# Substitutions in an antibody Fv against Fe2+ transport system protein A

The target is Fe2+ transport system protein A from Coriobacteriia, possibly a single domain of it. The site is a patch of strands and neighbouring loops, where hydrophobic side chains lie beside several arginines.

Target sequence: MTRLNEVAPGTTVRVKGVSGNVRLLTRLSSVGIMPGSTVVVRRNDKHRPVLVFERDTLLAINREEAQHIEVEEVA

Starting Fv, heavy and light variable domains: VH: EVQLVESGGGLVQPGGSLRLSCAASGFTLSSYPMHWVRQAPGKGLEWVARIDLKAGTINYADSVKGRFTISADTSKNTAYLQMNSLRAEDTAVYYCARFDEPTAENQKRYWGQGTLVTVSS VL: DIQMTQSPSSLSASVGDRVTITCRASQDVLDFLAWYQQKPGKAPKLLIYSADNLQSGVPSRFSGSGSGTDFTLTISSLQPEDFATYYCQQDLRLPYTFGQGTKVEIK

The two are predicted to dock like this:
Amino acid sequence: MTRLNEVAPGTTVRVKGVSGNVRLLTRLSSVGIMPGSTVVVRRNDKHRPVLVFERDTLLAINREEAQHIEVEEVA
Amino acid sequence: EVQLVESGGGLVQPGGSLRLSCAASGFTLSSYPMHWVRQAPGKGLEWVARIDLKAGTINYADSVKGRFTISADTSKNTAYLQMNSLRAEDTAVYYCARFDEPTAENQKRYWGQGTLVTVSS
Amino acid sequence: DIQMTQSPSSLSASVGDRVTITCRASQDVLDFLAWYQQKPGKAPKLLIYSADNLQSGVPSRFSGSGSGTDFTLTISSLQPEDFATYYCQQDLRLPYTFGQGTKVEIK
């Protein structure tokens, strides 16, 4: 299973699930990250938040949060 | 080799409609975000619309929202821009483009040669 | 929307001159800044991506610098073929926006 922090820039992925506590789930859902969401990874540098494009919004997901977001690559 | 070829431009009266086509070759259109960018004569560049079939998203500039519709026919590997309720300020060369996200090594950006739309009485 | 403001709007220079064009974004665009060259009747050609990366096939006399809101394109030794209009573009946030352009004329 692939986590969001493992996805190369330019890759479109679909969120399969989010593991973690309720606070994390609530925070991600409030910005539109939930099962079924589609995002495009814009930047994924080792010491920086993962930048994703979700619909028409740029989101910064810190690396600790990104490792809890399970994704699958859209073919 | 990647190529983008626009067609469908011409002279149209205000309030009229045109459909532009962007025939893609050398890649599968549904795998990359496709854009329309226009340039009024003697003026700068203005982004118009984006379609990303893989992400399932479509976006428009405010200046064309509600009047223009971007679409794609994957069986013909062609993107379209349906332009309705045309105004004089829509007069421009319209480019289709493919804008890839950057990698560590490059950022590929491909442009067609453009098609002219003239909106005039 | 993020406004991109270029300076100068036009310039004239001699072959061999060092030319500097600036671009200011109204909001932080990180390094999501491209520079294009456009010659009359042609589509724009990408010169610099991600603020300071030279695109493949572009002469090394072109360079980019800056991050955040202030960016610079430099041509270290202007050549006759560099007569063109130059545009900056941000692609961090939709709508993607371009500077108004800088026309470079060769004396």
């Amino acid at each position: 299973m692939t986590r969001l922090n493992e996805v190369a820039p330019g890759t479109t992925v679909r969120v399969k699930g989010v593991s973690g506590n309720v606070r994390l789930l609530t925070r991600l859902s409030s910005v539109g990250i939930m099962p079924g969401s589609t995002v495009v990874v814009r930047r994924n540098d080792k010491h920086r938040p993962v930048l994703v494009f979700e619909r028409d919004t740029l989101l910064a997901i810190n690396r600790e949060e990104a490792q809890h977001i399970e994704v699958e690559e859209v073919a | 080799e990647v190529q983008l070829v626009e067609s469908g431009g011409g002279l149209v009266q205000p309030g009229g409609s045109l459909r532009l086509s962007c025939a893609a070759s050398g890649f599968t259109l549904s795998s990359y975000p496709m854009h329309w960018v226009r340039q009024a004569p003697g003026k700068g560049l203005e982004w118009v619309a984006r379609i990303d079939l893989k992400a399932g998203t479509i976006n428009y500039a405010d200046s064309v929202k509600g009047r223009f519709t971007i679409s794609a026919d994957t069986s013909k590997n062609t993107a379209y821009l349906q332009m309705n309720s045309l105004r004089a300020e829509d007069t421009a060369v319209y480019y289709c483009a493919r804008f890839d996200e950057p990698t560590a090594e490059n950022q590929k950006r491909y442009w067609g040669q453009g098609t002219l739309v003239t909106v005039s009485s | 929307d993020i406004q991109m403001t270029q300076s100068p709007s036009s310039l004239s220079a001699s072959v061999g001159d060092r030319v500097t064009i600036t671009c200011r974004a109204s909001q932080d665009v990180l390094d999501f800044l491209a520079w294009y060259q456009q010659k009359p009747g042609k589509a724009p050609k990408l010169l610099i991506y991600s603020a300071d990366n030279l695109q493949s096939g572009v002469p090394s006399r072109f360079s980019g610098s800056g991050s955040g809101t202030d960016f610079t394109l430099t041509i270290s030794s202007l050549q006759p073929e560099d007569f063109a209009t130059y545009y900056c573009q941000q692609d961090l946030r939709l709508p993607y926006t371009f500077g108004q352009g800088t026309k470079v004329e060769i004396k």

Numbering runs sequentially along each chain. All structures and changes in binding here are computed, and none is measured.

At the start, the heavy chain meets target G10, T12, R42, R55 and V74. The light chain rests against target R42, R43, L51 and L58, with salt bridges from light D31 to R43 and light D91 to R42. Each variant is built on the incumbent, the best design so far, and compared with it.

## Heavy K54L, light F32L and light L92R

Heavy K54 lies against target T12 and V74, and light F32 against target R42, R43 and L51. Light L92 contacts target L58 and hydrogen-bonds through its backbone to target R42. In the presence of these substitutions, predicted binding appears diminished, and the incumbent stays.

The variant has no reliable pose. Losing an aromatic ring and adding positive charge near the target's arginines could both hurt, but the effects cannot be separated.

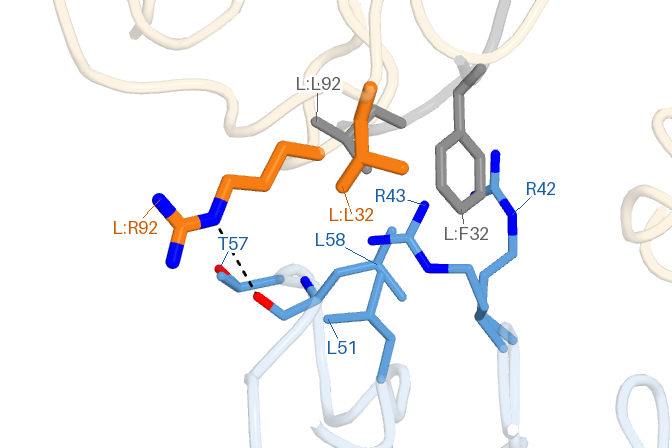
Light L92R and F32L, with old side chains gray, new ones orange, and target R42, R43, L51, T57 and L58 blue. Each close-up shows one of several predicted models, with close polar atoms joined by dashes; the text goes by what most predictions agree on, which may be fewer bonds.

## Heavy E101F, heavy K108L and light L92V

Heavy E101, in CDR-H3, touches target G10 and forms a salt bridge with target R42. Heavy K108 has no lasting contact, and light L92 meets target R42 and L58. With this combination, predicted binding is essentially unaffected, so the incumbent stands.

Heavy F101 gives up the salt bridge and settles against target V40, R42 and F53, while heavy L108 makes no steady contact. Light V92 and L94 form backbone hydrogen bonds with target L58 and D56 respectively, but heavy T57 leaves target R55. Gains and losses may cancel.

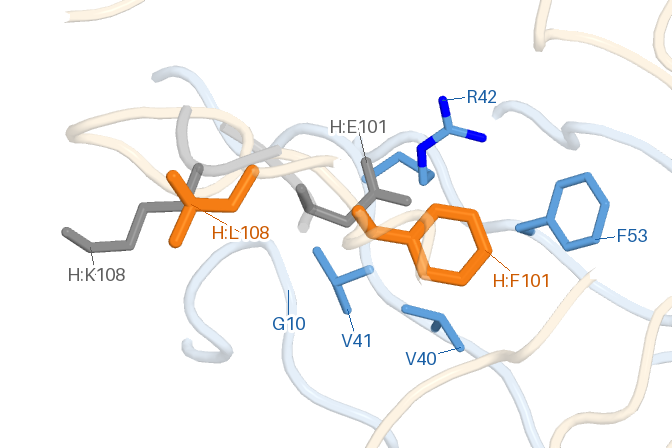
Heavy E101F and K108L, with target G10, V40, R42 and F53.

## Heavy E101Y

The glutamate beside target G10 and R42 is now replaced on its own. The predicted outcome is a gain of affinity, and this variant becomes the incumbent.

Heavy Y101 rests on target V40, R42 and F53. A ring covering this largely hydrophobic patch seems worth more than an exposed salt bridge. Phenylalanine reaches the same residues, so the different outcome could reflect either the hydroxyl or the substitutions that accompany E101F.

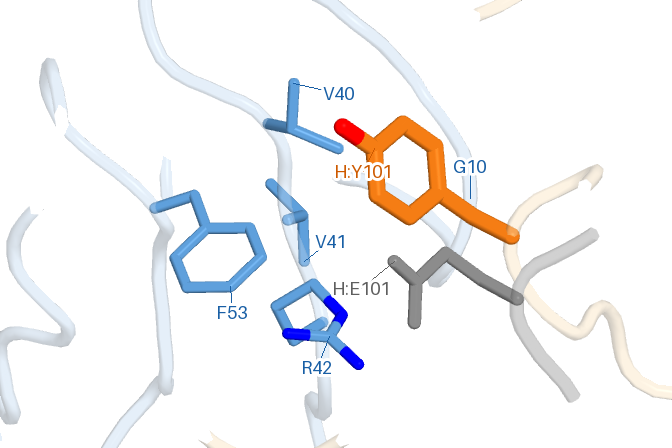
Heavy E101Y, with target G10, V40, R42 and F53.

## Light L30W and light L94N

Consider two peripheral leucines: light L30 grazes target L51, and light L94 grazes target F53. With both replaced, predicted affinity is sharply lowered, and the incumbent is kept.

No dependable complex emerges. Tryptophan may be too bulky, or asparagine may be a poor neighbour for the target's phenylalanine.

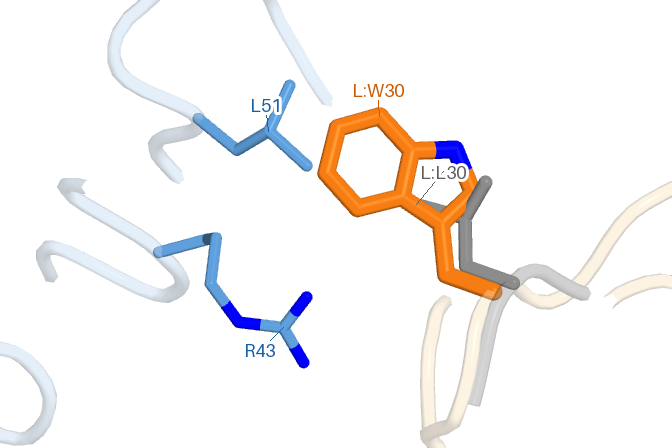
Light L30W laid onto the earlier design's pose, with target R43 and L51.

## Heavy A55L, light L92G and light R93K

Heavy A55 lightly touches target T12, T38 and V40. Light L92 and R93 both lean on target L58, and L92 also hydrogen-bonds to target R42. Were the binder to take on these substitutions, the expected result would be a loss of binding, so none is carried forward.

Heavy L55 reaches target T38, V39 and F53, and heavy R50, K54 and P102 gain hydrogen bonds to the target backbone. However, light G92 and K93 make only faint contacts. Uncovering target L58 may outweigh the gains, though the leucine could also be at fault.

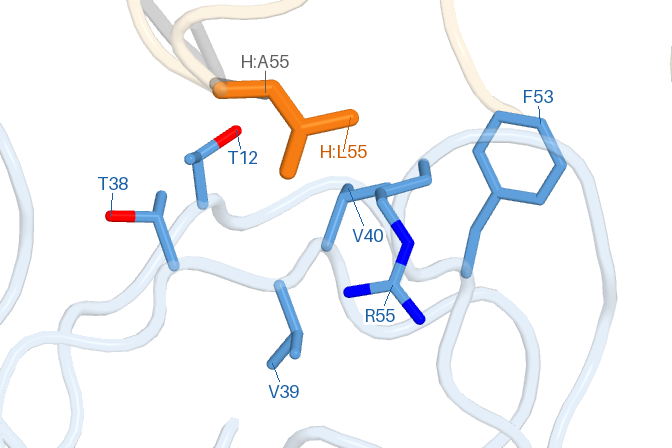
Heavy A55L, with target T12, T38, V39, V40 and F53.

## Heavy P102I

Heavy P102 only brushes target P9 and G10. In the presence of P102I, predicted binding appears greatly diminished, and the incumbent holds.

The variant's placement is uncertain, and the slight original contacts do not explain the loss. Isoleucine branches close to the backbone, which might disturb the loop next to heavy Y101.

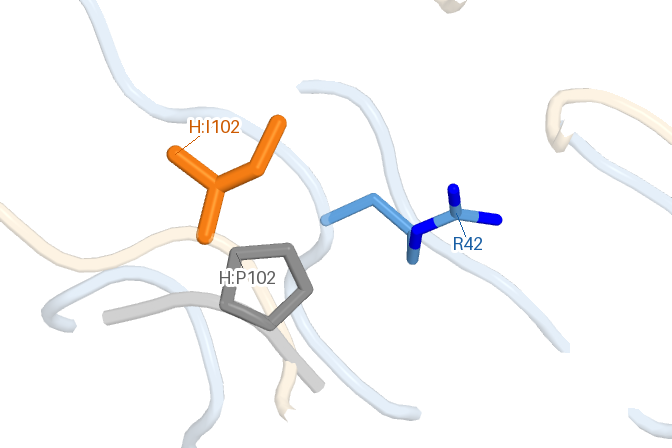
Heavy P102I, with target R42.

## Heavy R50K and light F32N

Heavy R50 sits at the edge of target F53 and R55, while light F32 lies against target R42 and R43. With this pair, predicted binding suffers heavily, and the incumbent remains.

No convincing pose is found. Asparagine lacks the flat aromatic face that suits arginine side chains, a plausible cause, although R50K may contribute.

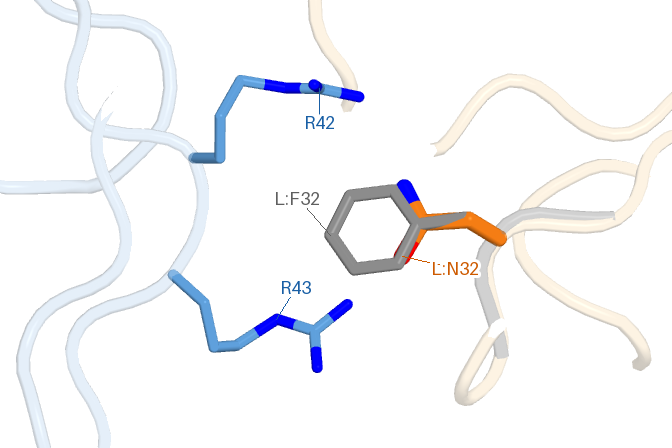
Light F32N laid onto the earlier design's pose, with target R42 and R43.

## Heavy K54W and heavy N59A

Heavy K54 rests on target T12 and V74, and heavy N59 skims target R55 and D56. The predicted outcome is a large loss of affinity, leaving the incumbent in place.

The complex cannot be modelled with confidence. A rigid indole may not fit where a flexible lysine does, but the role of N59A is unresolved.

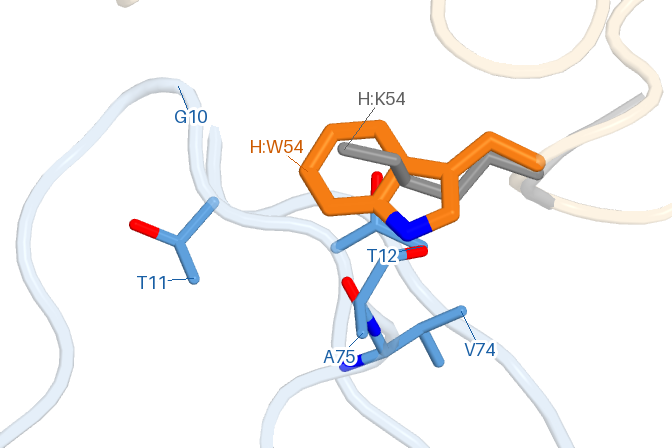
Heavy K54W laid onto the earlier design's pose, with target G10, T12, V74 and A75.

## Heavy Y101R

Consider arginine in place of the tyrosine covering target V40, R42 and F53. Relative to the incumbent, predicted affinity is lowered by a wide margin, so tyrosine stays.

The pose becomes unreliable. Arginine probably both forfeits the ring's packing and repels target R42, which fits the better showing of glutamate and the aromatic residues here.

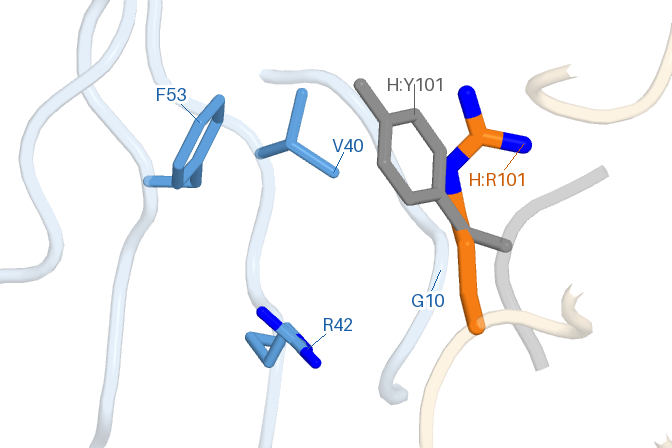
Heavy Y101R, with target G10, V40, R42 and F53.

## Heavy T103Y, light L30W and light L94V

The old contacts are all slight: heavy T103 with target P9, light L30 with target L51, and light L94 with target F53. Were the binder to take on this set, the modelled result would be a severe loss of binding. The incumbent is retained.

There is no trustworthy pose to inspect. Both variants containing light L30W fare badly, but both also replace light L94, so neither position can be singled out.

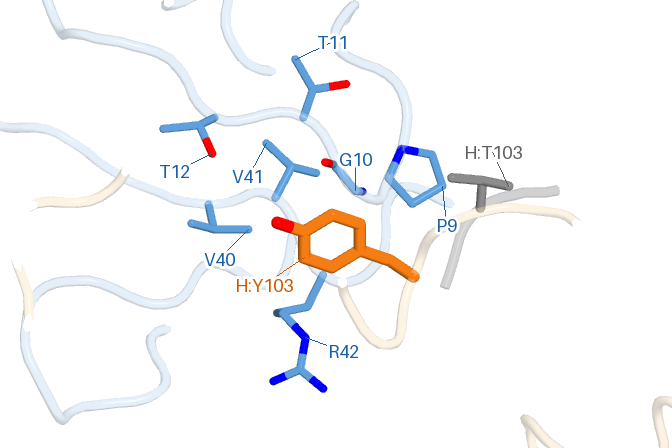
Heavy T103Y laid onto the earlier design's pose, with target P9, G10, V40 and R42.

## Heavy A55I

The alanine near target T12, T38 and V40 now changes alone. In the presence of A55I, predicted binding appears diminished, and alanine is kept.

Heavy I55 packs only against target T38, while heavy K54 gains a hydrogen bond to the backbone of target V74. The contacts offer no clear cause. Together with the A55L variant, this suggests that CDR-H2 has little room for bulk at this position.

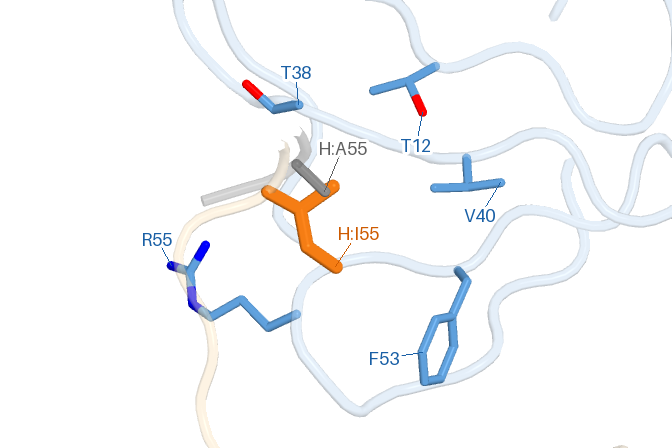
Heavy A55I, with target T12, T38, V40, F53 and R55.

## Heavy T57Y and heavy Q107T

Heavy T57 leans on target R55, and heavy Q107 has no persistent contact. With these substitutions, predicted binding improves, and both enter the incumbent.

Heavy Y57 lies along target E54 and R55 and hydrogen-bonds to the backbone of target T38, F53 and R55. Heavy R50 also bonds to the backbone of target R55, and the heavy A55 backbone to target T38. Tyrosine's reach and hydroxyl seem suited to these exposed backbone groups. Heavy T107 has no steady contact, so T57Y is the likelier cause, though it is not tested alone.

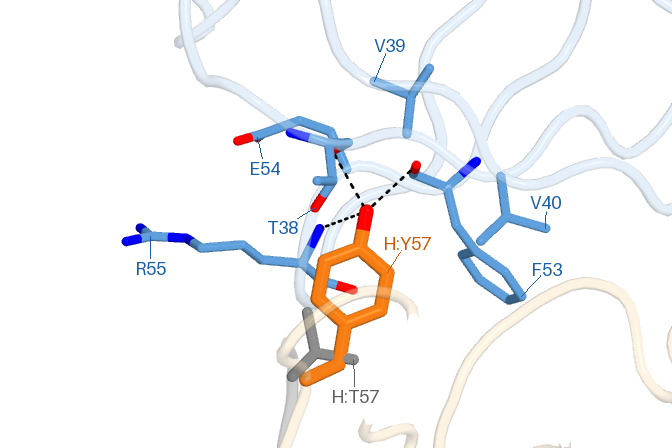
Heavy T57Y, with target T38, V40, F53, E54 and R55.

## Heavy S31K, heavy P102F and heavy N106G

Heavy S31 and N106 have no regular target partners, and heavy P102 brushes target P9 and G10. The predicted outcome is a gain of affinity, and all three join the incumbent.

Heavy F102 forms a backbone-to-backbone hydrogen bond with target G10, and heavy Y57 now reaches target V40. Heavy K31 grazes target A75, while heavy G106 has no stable contact. CDR-H3 may settle better with this combination. Proline is evidently dispensable in this setting, despite the isoleucine result, but no single substitution can take the credit.

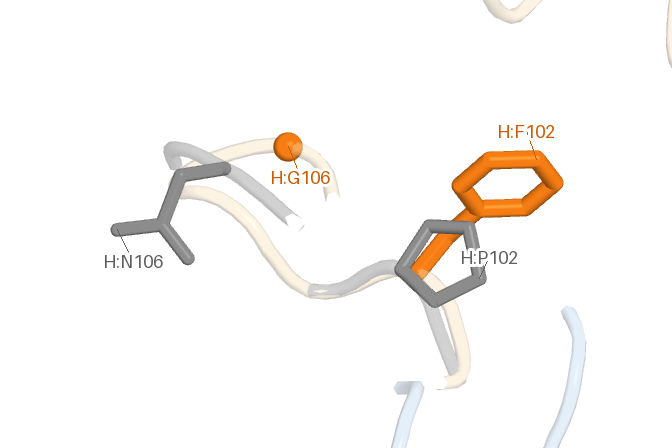
Heavy P102F and N106G, with no target residue near enough to be drawn.

## Light L30F, light F32Y and light Y96F

Consider light L30, just touching target R43 and L51; light F32, lying on target R42 and R43; and light Y96, skimming target R42 and F53. With all three replaced, predicted affinity is greatly lowered, and the incumbent stands.

Light Y32 hydrogen-bonds to the backbone of target R42 but packs only against R43. Light F30 grazes target R43 and R48, light F96 loses contact, and heavy A55 loses its bond to target T38. The interface may have shifted, though these changes hardly explain so large a loss.

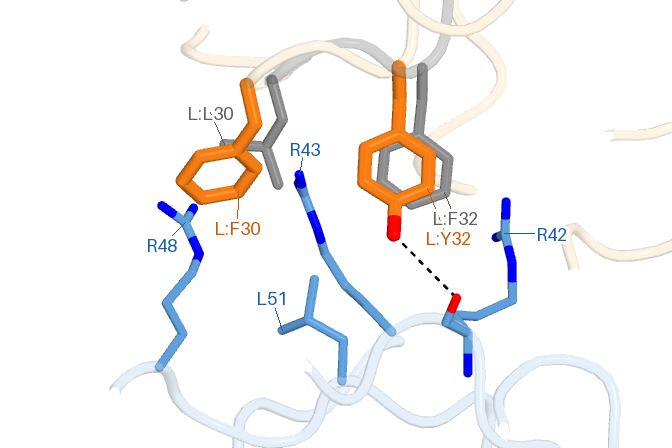
Light F32Y and L30F, with target R42, R43, R48 and L51.

## Light L30T

Light L30 makes glancing contact with target R43 and L51. Were the binder to take on L30T, the expected result would be little or no change in binding, so leucine stays.

Light T30 hydrogen-bonds to target R43, and light F32 gains contact with target L51. An exposed hydrogen bond competes with water, which may explain why it adds so little.

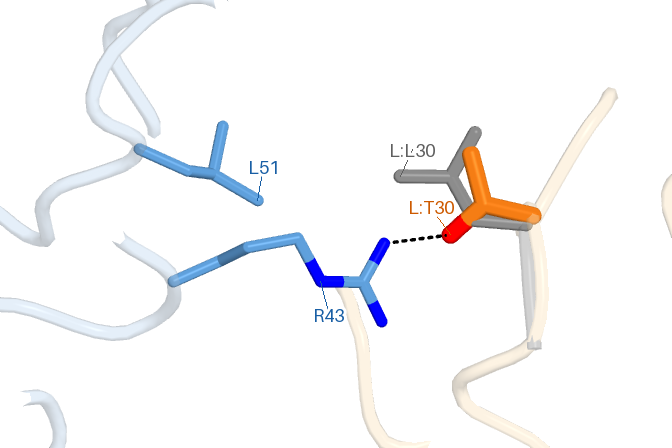
Light L30T, with target R43 and L51.

## The resulting design

The best design carries heavy S31K, T57Y, E101Y, P102F, N106G and Q107T, with the light chain unchanged. Its predicted binding is far better than the starting design's, and its interface is modelled with confidence.

Final sequence: VH: EVQLVESGGGLVQPGGSLRLSCAASGFTLSKYPMHWVRQAPGKGLEWVARIDLKAGYINYADSVKGRFTISADTSKNTAYLQMNSLRAEDTAVYYCARFDYFTAEGTKRYWGQGTLVTVSS VL: DIQMTQSPSSLSASVGDRVTITCRASQDVLDFLAWYQQKPGKAPKLLIYSADNLQSGVPSRFSGSGSGTDFTLTISSLQPEDFATYYCQQDLRLPYTFGQGTKVEIK

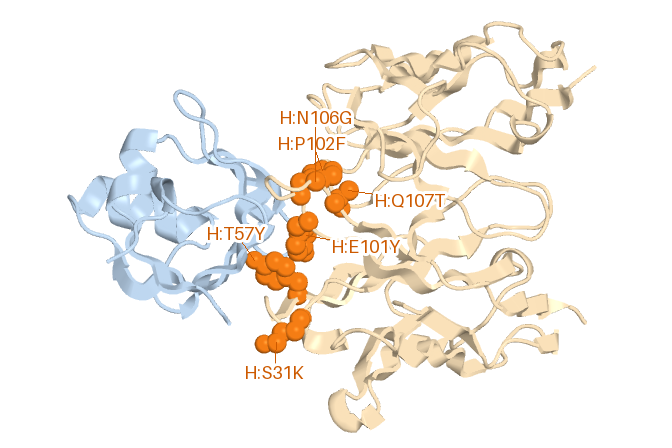
The final complex, with the target pale blue, the binder pale orange, and side chains that differ from the start as orange spheres.

## What this target wants from a binder

The predictions favor aromatic rings around target V40 and F53. Tyrosine at heavy 101 covers both and is the only substitution shown to help on its own. Tyrosine at heavy 57 combines packing with hydrogen bonds to the target backbone. Around them, the favored design has heavy R50 bonding to target R55, K54 against target T12 and V74, a small A55 beside target T38, and the F102 backbone paired with target G10.

On the light chain, the predictions favor keeping acidic D31 at target R43 and aromatic F32 against target R42 and R43. The backbones of light D91 and L92 hold target R42, L92 and R93 cover target L58, and hydrophobic L94 meets target F53. Light 30 tolerates a small polar residue.

The predictions clearly disfavor arginine at heavy 101 and isoleucine at heavy 55 or 102. Large rings at light 30 and replacements of heavy K54 or light F32 also warrant caution, though that evidence comes only from combined substitutions.